Q: The target is a DUF4298 domain-containing protein from Thermoprotei: MVGTITISKRTLNSLVKFVKEEIKKLQSELVAIDEELALLETKYGISSDDFLRMLQGEREWDLPEGSEPDIVEWEALLEQKKRLEKELKELRELWRQLQDYNRS

The starting binder is a nanobody, numbered sequentially along its chain: QVQLVESGGGLVQAGGSLRLSCAVSGRTDILFAVGWFRQAPGKEREFVAGILGIGGKTYVADSAKGRFTISRDNAKNSVYLQMDSLKPEDTALYYCAALEEYVRLSSLGRVNYDYWGQGTQVTVSS

The two are predicted to dock like this:
């Protein structure tokens, strides 16, 4: 759907500030997720990319028995990371468009 | 638009110290990270150190670890590279660069940066 919204410059500036703050919040969450992923990678000596390949059958499974709780956590962190990365990309594009509009 | 201006380069004796500065201006408020790179004659550009905008976490390349420190002064919109125990192999053109997009800390040296300065020369004599 294509539409036009008319707002004051003051309202536009507030929206830009809100989107910027949300971007920073998502970046902080991603840093925390990547720190937890790094702990798992160090514990098992396996990158998250290789972990995903093992789950997809593209690499031989070589995690030890009894690692199931960590596997569940690893998958959850990667899924959450994927969702947040998509959201961050969308917000950054929105921010870019709002900044271009504010200058025109 | 983001502009980066390096300063502080020069000639220094081996074992000496030098502090590089990167003044960052323009639409700086959404930058994710700032990094230092260097390029010696006949070599490819290499990552030296980077600092995140959020939380101030840093990542330093193995070749510089223990000798170089990256820091930030938000009030001056400036990023610094303190270089100690300099060696002739540190001789290079040093560039400041800025990145908009999120990457994990350990990947700061393996991604394309969006904005680049013109560089400042560091020459270390024996």

A: All structures and outcomes here are predictions, and none comes from measurement.

Q: The first round is F32I+E101D+Y102S. Binder Phe32 rests on target Gln27, and Glu101 grazes Arg92. Binder Tyr102 lies against Leu30 and Val31, hydrogen bonding to Asp34 and the Leu30 backbone. How does predicted affinity change?

A: It falls sharply, so the starting design remains the incumbent, the best so far. The variant has no reliable placement on the target. Losing two aromatic rings may be responsible, but the three substitutions cannot be separated.

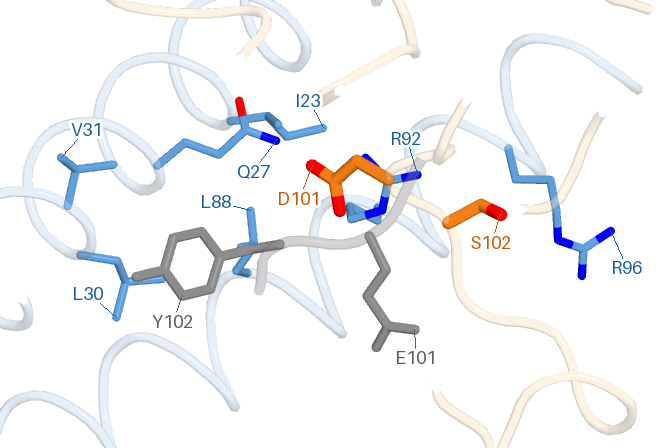
Y102S and E101D overlaid on the incumbent's pose near target Leu30, Val31 and Arg92, with old side chains gray, new ones orange and target residues blue. Dashes in these pictures mark polar contacts in a single prediction; the text goes by what most predictions agree on, which may be fewer bonds.

Q: I30T+K57R+Y102V changes binder Tyr102 along with Ile30, which touches target Trp95, and Lys57, which meets target Val31 and forms a salt bridge with Glu35. What is the effect on binding?

A: Unfavourable: predicted binding suffers, and the pose is uncertain. Valine lacks tyrosine's reach and hydroxyl, a plausible cost, though the other substitutions may contribute.

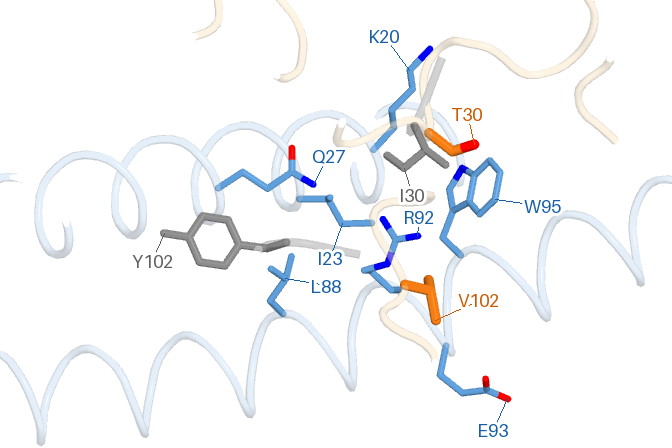
Y102V and I30T overlaid on the incumbent's pose near target Leu88, Arg92 and Trp95.

Q: Will Y102I alone, replacing the CDR3 tyrosine beside target Leu30, Val31 and Asp34, let the binder engage more strongly?

A: No, it is predicted to engage far less strongly, with no dependable pose. Isoleucine is hydrophobic but has neither ring nor hydroxyl, which suggests that a greasy side chain is not enough here.

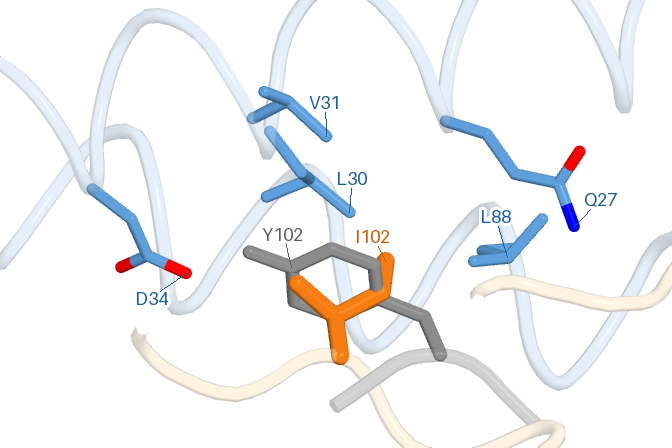
Y102I beside target Leu30, Val31 and Asp34.

Q: In CDR2, binder Ile54 sits against target Lys24, Gln27 and Ser28. If I introduce I54F, does binding go down?

A: No, predicted binding holds steady, and the incumbent stays. Phe54 keeps Gln27 and Ser28 but leaves Lys24, while binder Phe32 and Leu52 gain contact with target Val31. These shifts may roughly cancel.

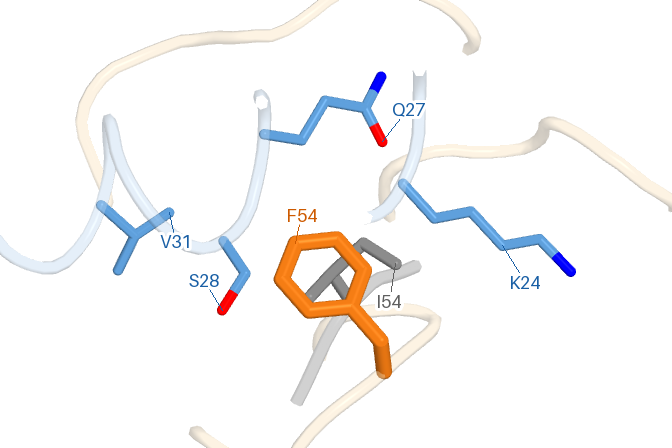
I54F beside target Lys24, Gln27, Ser28 and Val31.

Q: Binder Arg104 in CDR3 touches target Asp34 and forms a salt bridge with Glu41, though it lies near the similarly positive Lys81. What does R104Y do to predicted affinity?

A: It falls. Tyr104 contacts Asp34 and Lys81 and hydrogen bonds to the latter, but the salt bridge is gone. Binder Lys57 also loses target Val31, and Tyr102 loses its bond to the Leu30 backbone. Pairing with the acidic patch probably matters more than relieving repulsion from Lys81.

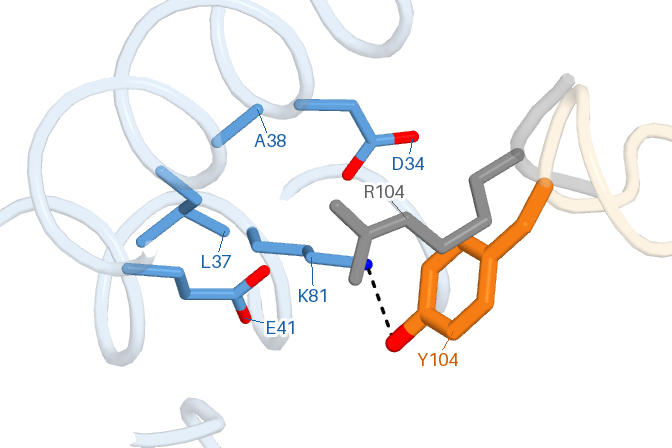
R104Y among target Asp34, Glu41 and Lys81.

Q: How would you characterise R104L, which puts leucine in place of that arginine by target Asp34 and Glu41?

A: Unfavourable: modelled binding weakens. The placement is too uncertain to show new contacts, but leucine offers those carboxylates neither a charge nor a side-chain hydrogen bond, which is the likely problem.

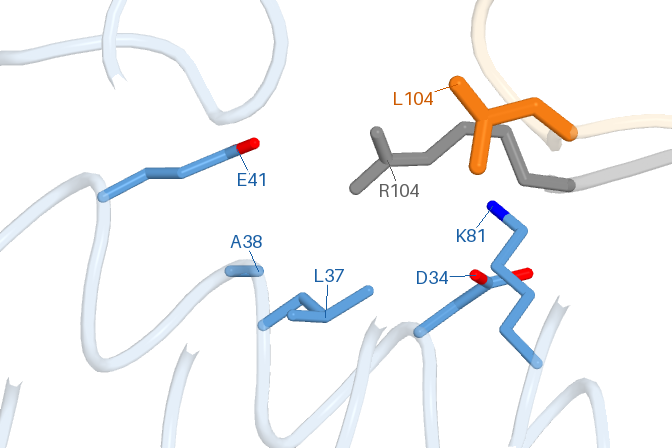
R104L near target Asp34, Leu37 and Glu41.

Q: Y102W keeps an aromatic ring where binder Tyr102 meets target Leu30, Val31 and Asp34. Does the binder engage more strongly?

A: No, far less strongly in the prediction, and no convincing pose emerges. Tryptophan is bulkier and lacks the hydroxyl, so the site seems to need tyrosine's particular shape, its hydrogen bonds, or both.

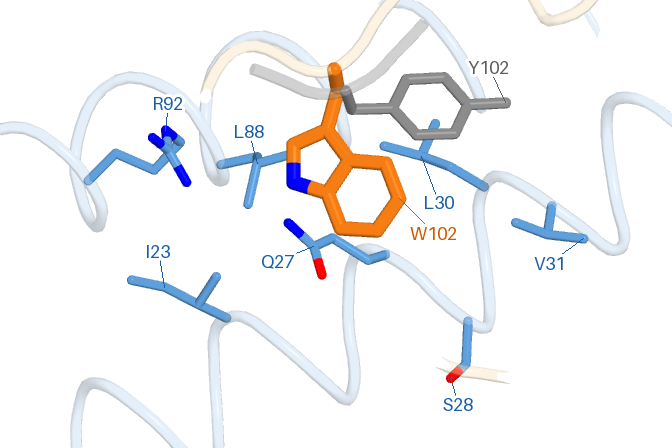
Y102W overlaid on the incumbent's pose near target Leu30, Val31 and Leu88.

Q: I30Y+F32I+R104L alters the binder's contacts with target Trp95, Gln27 and the Asp34 and Glu41 pair, respectively. Does binding go down?

A: Yes, predicted binding drops steeply, leaving no trustworthy pose. R104L is harmful alone, and the larger loss here suggests a further cost from one or both CDR1 substitutions.

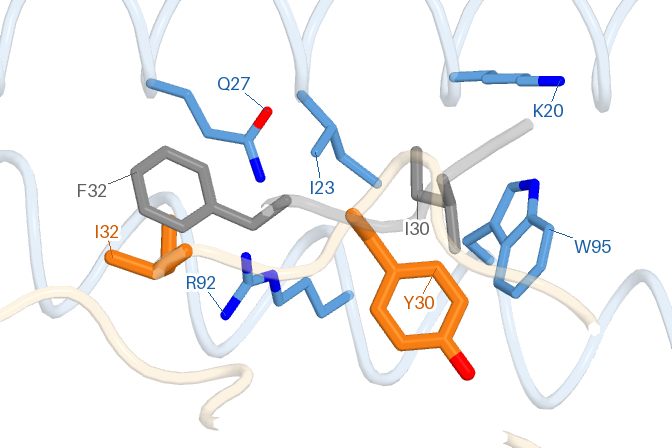
I30Y and F32I near target Gln27, Arg92 and Trp95.

Q: Next is R27T+I54N+K57H. Binder Arg27 in CDR1 lies against the like-charged target Arg103, Ile54 against Lys24, Gln27 and Ser28, and Lys57 against Val31 and Glu35. What happens to predicted affinity?

A: It holds steady, and the incumbent is kept. Thr27 touches target Trp95. Asn54 stays on Lys24, hydrogen bonding to its backbone and to Ser28. His57 keeps Val31 and trades the Glu35 salt bridge for a hydrogen bond. Less repulsion and new polar contacts may offset the lost charge pair.

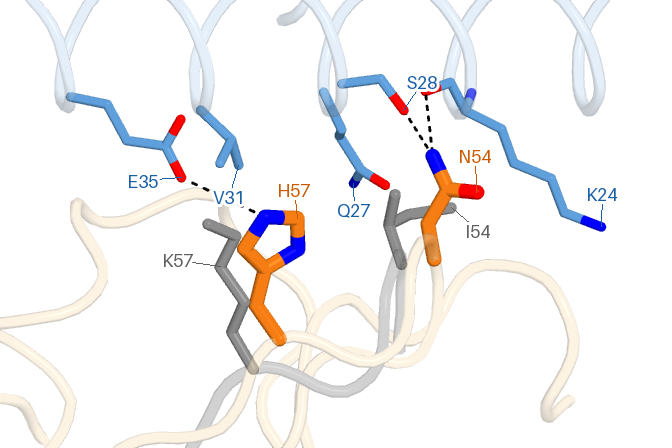
I54N and K57H beside target Lys24, Ser28, Val31 and Glu35.

Q: F32L+I54T+R104S replaces the binder's ring on target Gln27, its isoleucine by Lys24, Gln27 and Ser28, and its arginine paired with Glu41. What is the effect?

A: Very unfavourable: computed binding suffers badly, and the binder cannot be placed with confidence. Losing the arginine fits the earlier setbacks at 104, but smaller side chains at 32 and 54 could also matter.

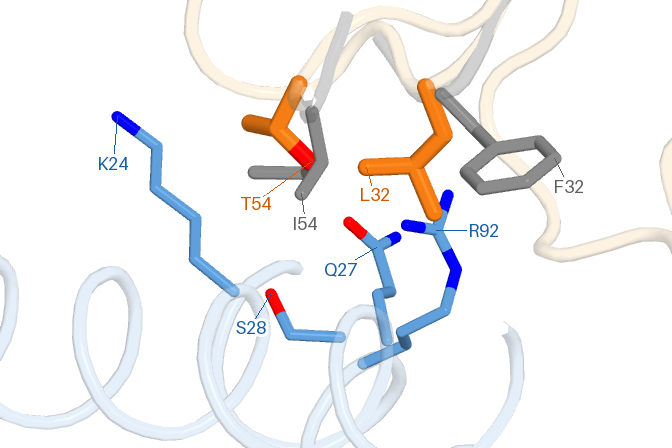
I54T and F32L overlaid on the incumbent's pose near target Lys24, Gln27 and Ser28.

Q: Will R27S+I30Y+I54H strengthen engagement? The old binder residues touch target Arg103, Trp95 and the patch around Gln27, respectively.

A: No, predicted engagement is weaker. Ser27 has no lasting contact, Tyr30 stays on Trp95, and His54 retains only Lys24. Target Val31 gains binder Phe32 but loses Lys57. Thinner CDR2 packing may contribute, though no substitution is isolated.

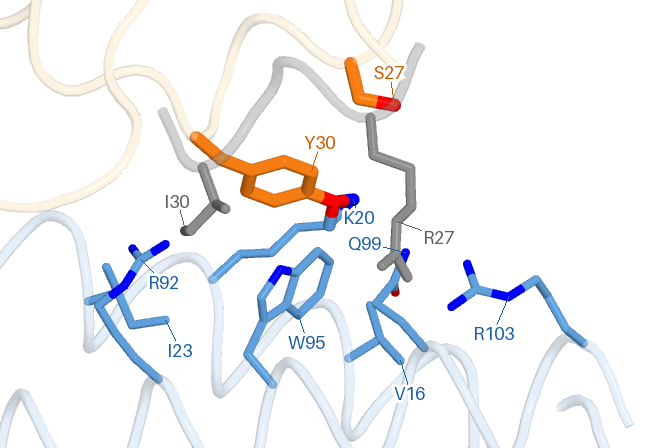
I30Y and R27S near target Lys20, Trp95 and Arg103.

Q: R27Y+D29G+Y102N replaces binder Arg27 beside target Arg103, Asp29 in its salt bridge with Lys20, and Tyr102 on Leu30, Val31 and Asp34. Does binding drop?

A: Yes, it is predicted to drop a long way, with no credible pose. Losing Tyr102 could be enough, while glycine also removes a charge pair and may loosen CDR1.

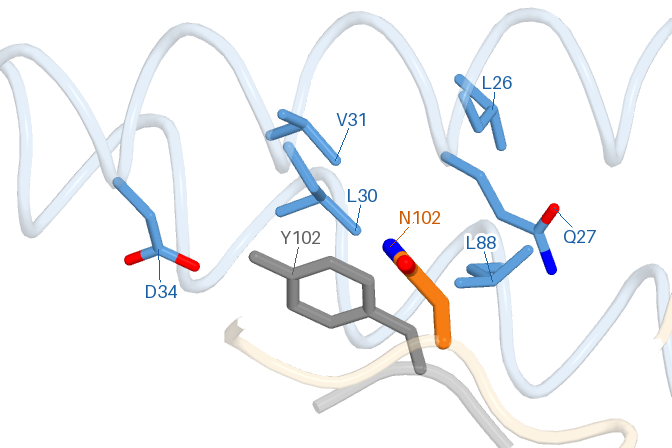
Y102N overlaid on the incumbent's pose near target Leu30, Val31 and Asp34.

Q: I54V trims one carbon from the binder side chain touching target Lys24, Gln27 and Ser28. How does predicted affinity respond?

A: It rises, and this variant becomes the incumbent. Val54 keeps Lys24 and Gln27 and lets go of Ser28. The shorter branch may sit more comfortably against the helix, but the contacts alone do not explain the gain.

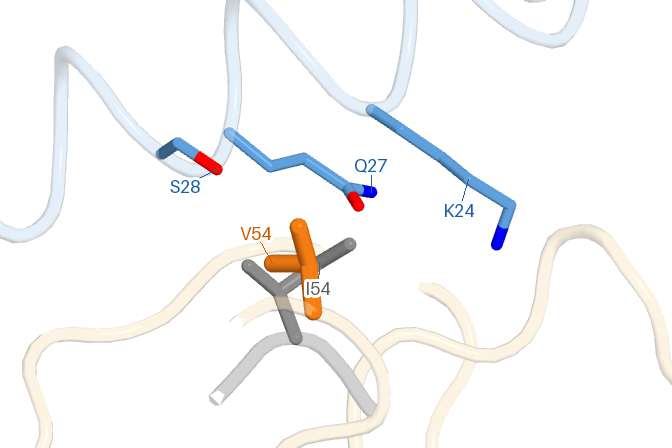
I54V beside target Lys24, Gln27 and Ser28.

Q: With Val54 carried forward, binder Arg104 touches target Asp34, hydrogen bonds to its backbone and pairs with Glu41. What effect does R104Y have in this setting?

A: Unfavourable: predicted binding suffers again. Tyr104 contacts Asp34 and Lys81 and hydrogen bonds to Glu41. Binder Ile30, Glu101 and Tyr102 gain packing against target Lys20, Arg92 and Glu85, respectively. However, binder Val54 loses Gln27, Lys57 loses Val31, and Tyr102 loses its Leu30 backbone bond. A neutral hydrogen bond seems a poor replacement for the salt bridge.

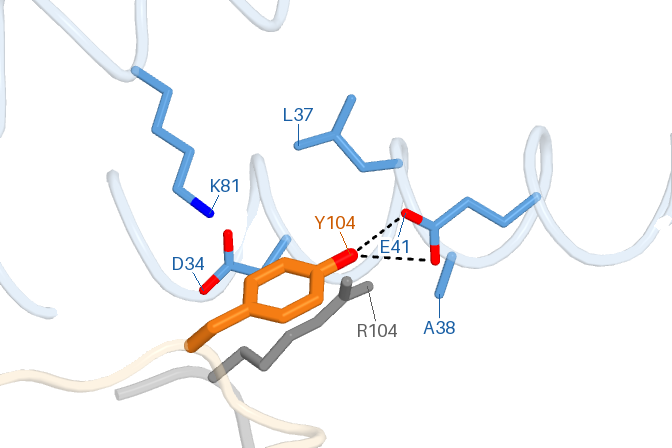
R104Y near target Asp34, Glu41 and Lys81.

Q: In the incumbent, CDR2 residue Leu52 leans on target Val31. Will L52V make the binder hold more strongly?

A: No, about as strongly by prediction, so leucine stays. Val52 makes no persistent target contact, suggesting that this touch on Val31 contributes little.

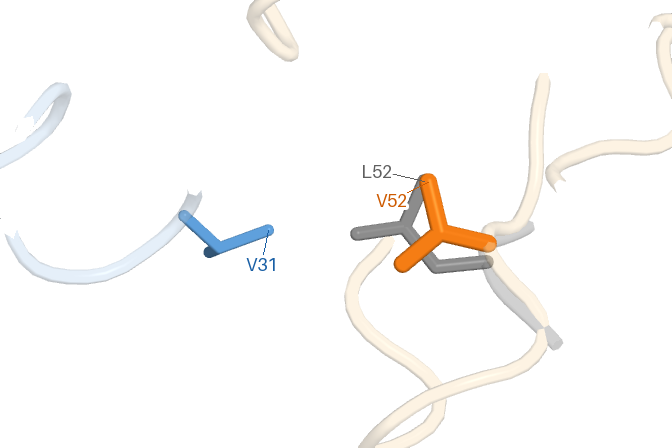
L52V near target Val31.

Q: Binder Asp29 pairs with target Lys20, Ile30 meets Trp95, and Glu101 brushes Arg92. If I introduce D29Q+I30W+E101K, does binding go down?

A: Yes, modelled binding drops sharply, and the pose is unresolved. Removing two acids and adding a lysine probably suits this positive surface poorly, and tryptophan might crowd position 30. Their separate shares are unknown.

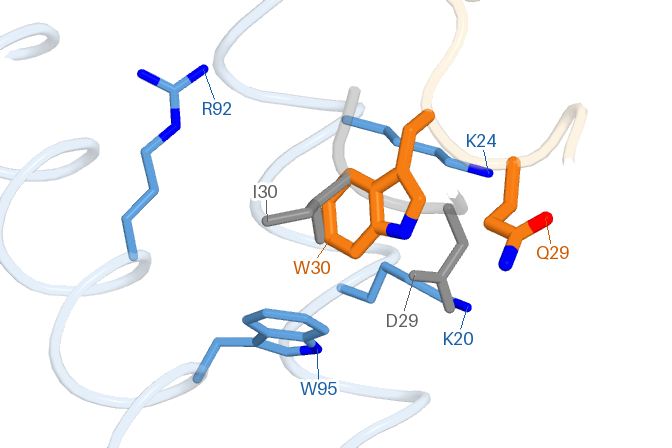
D29Q and I30W near target Lys20, Arg92 and Trp95.

Q: I30A alone shortens the binder residue resting on target Trp95. What is the change in predicted affinity?

A: It falls. Ala30 still reaches Trp95, but a methyl group presumably covers less of the ring. Farther away, binder Arg104 loses its hydrogen bond to the target's Asp34 backbone.

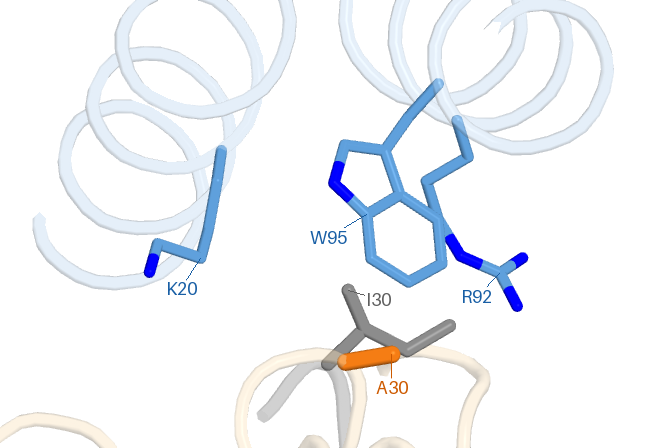
I30A beside target Lys20, Arg92 and Trp95.

Q: I30M+F32W+L52I changes the binder residues on target Trp95, Gln27 and Val31, respectively. How would you characterise this round?

A: Favourable: predicted binding improves, and all three join Val54 in the new incumbent. Met30 contacts target Lys20, Ile23 and Trp95, with a backbone hydrogen bond to Arg92. Trp32 spans Gln27 and Val31, while Ile52 only skims Val31. Binder Val54 also gains Val31, and Tyr102 gains Leu88. Flexible methionine and a broader ring plausibly fill the space along the helices better, but the credit belongs to the set.

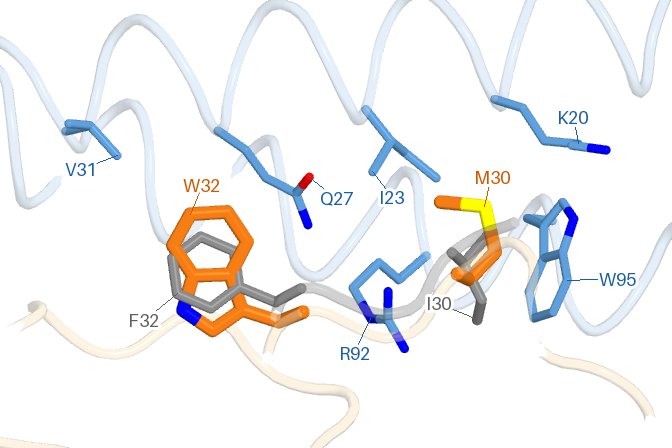
I30M and F32W among target Lys20, Ile23, Gln27, Val31, Arg92 and Trp95.

Q: Binder Lys57 lies on target Val31 and pairs with Glu35. Does K57R give stronger engagement?

A: No, predicted strength is about the same, and lysine stays. Arg57 keeps both the packing and the salt bridge, so either long, positive side chain appears to serve.

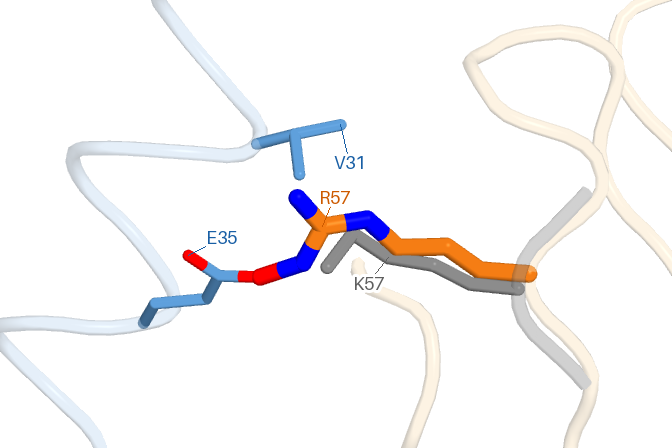
K57R beside target Val31 and Glu35.

Q: Which design comes out best overall?

A: The one carrying I30M+F32W+L52I+I54V. It is predicted to bind far better than the start, with moderate confidence in its modelled interface. Its sequence is: QVQLVESGGGLVQAGGSLRLSCAVSGRTDMLWAVGWFRQAPGKEREFVAGIIGVGGKTYVADSAKGRFTISRDNAKNSVYLQMDSLKPEDTALYYCAALEEYVRLSSLGRVNYDYWGQGTQVTVSS

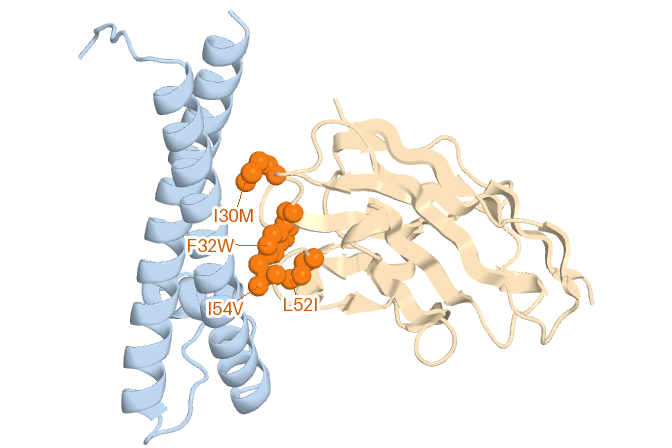
The final complex, with the target pale blue, the binder pale orange and the side chains from I30M+F32W+L52I+I54V as orange spheres.

Q: What does this target want from a binder?

A: In CDR3, the predictions favour Tyr102, packed against target Leu30 and Leu88 and hydrogen bonded to Asp34 and the Leu30 backbone, and a positive Arg104 facing target Asp34 and Glu41. Every variant replacing either fares worse. The best design also keeps salt bridges from binder Asp29, Glu100 and Lys57 to target Lys20, Arg92 and Glu35, respectively, although Asp29 is never changed alone and Glu100 is never changed at all.

In CDR1, they favour substantial hydrophobic side chains: Met30 by target Ile23 and Trp95, and Trp32 across Gln27 and Val31, supported as a set with Ile52. CDR2 is more tolerant. Compact valine does best at 54, while valine at 52 or arginine at 57 makes little difference.

The predictions argue against swapping binder Tyr102 even for tryptophan, neutralising position 104, or cutting position 30 down to alanine. More tentatively, since the evidence comes from combined substitutions, they discourage removing the ring at 32 or the acids facing target Lys20 and Arg92.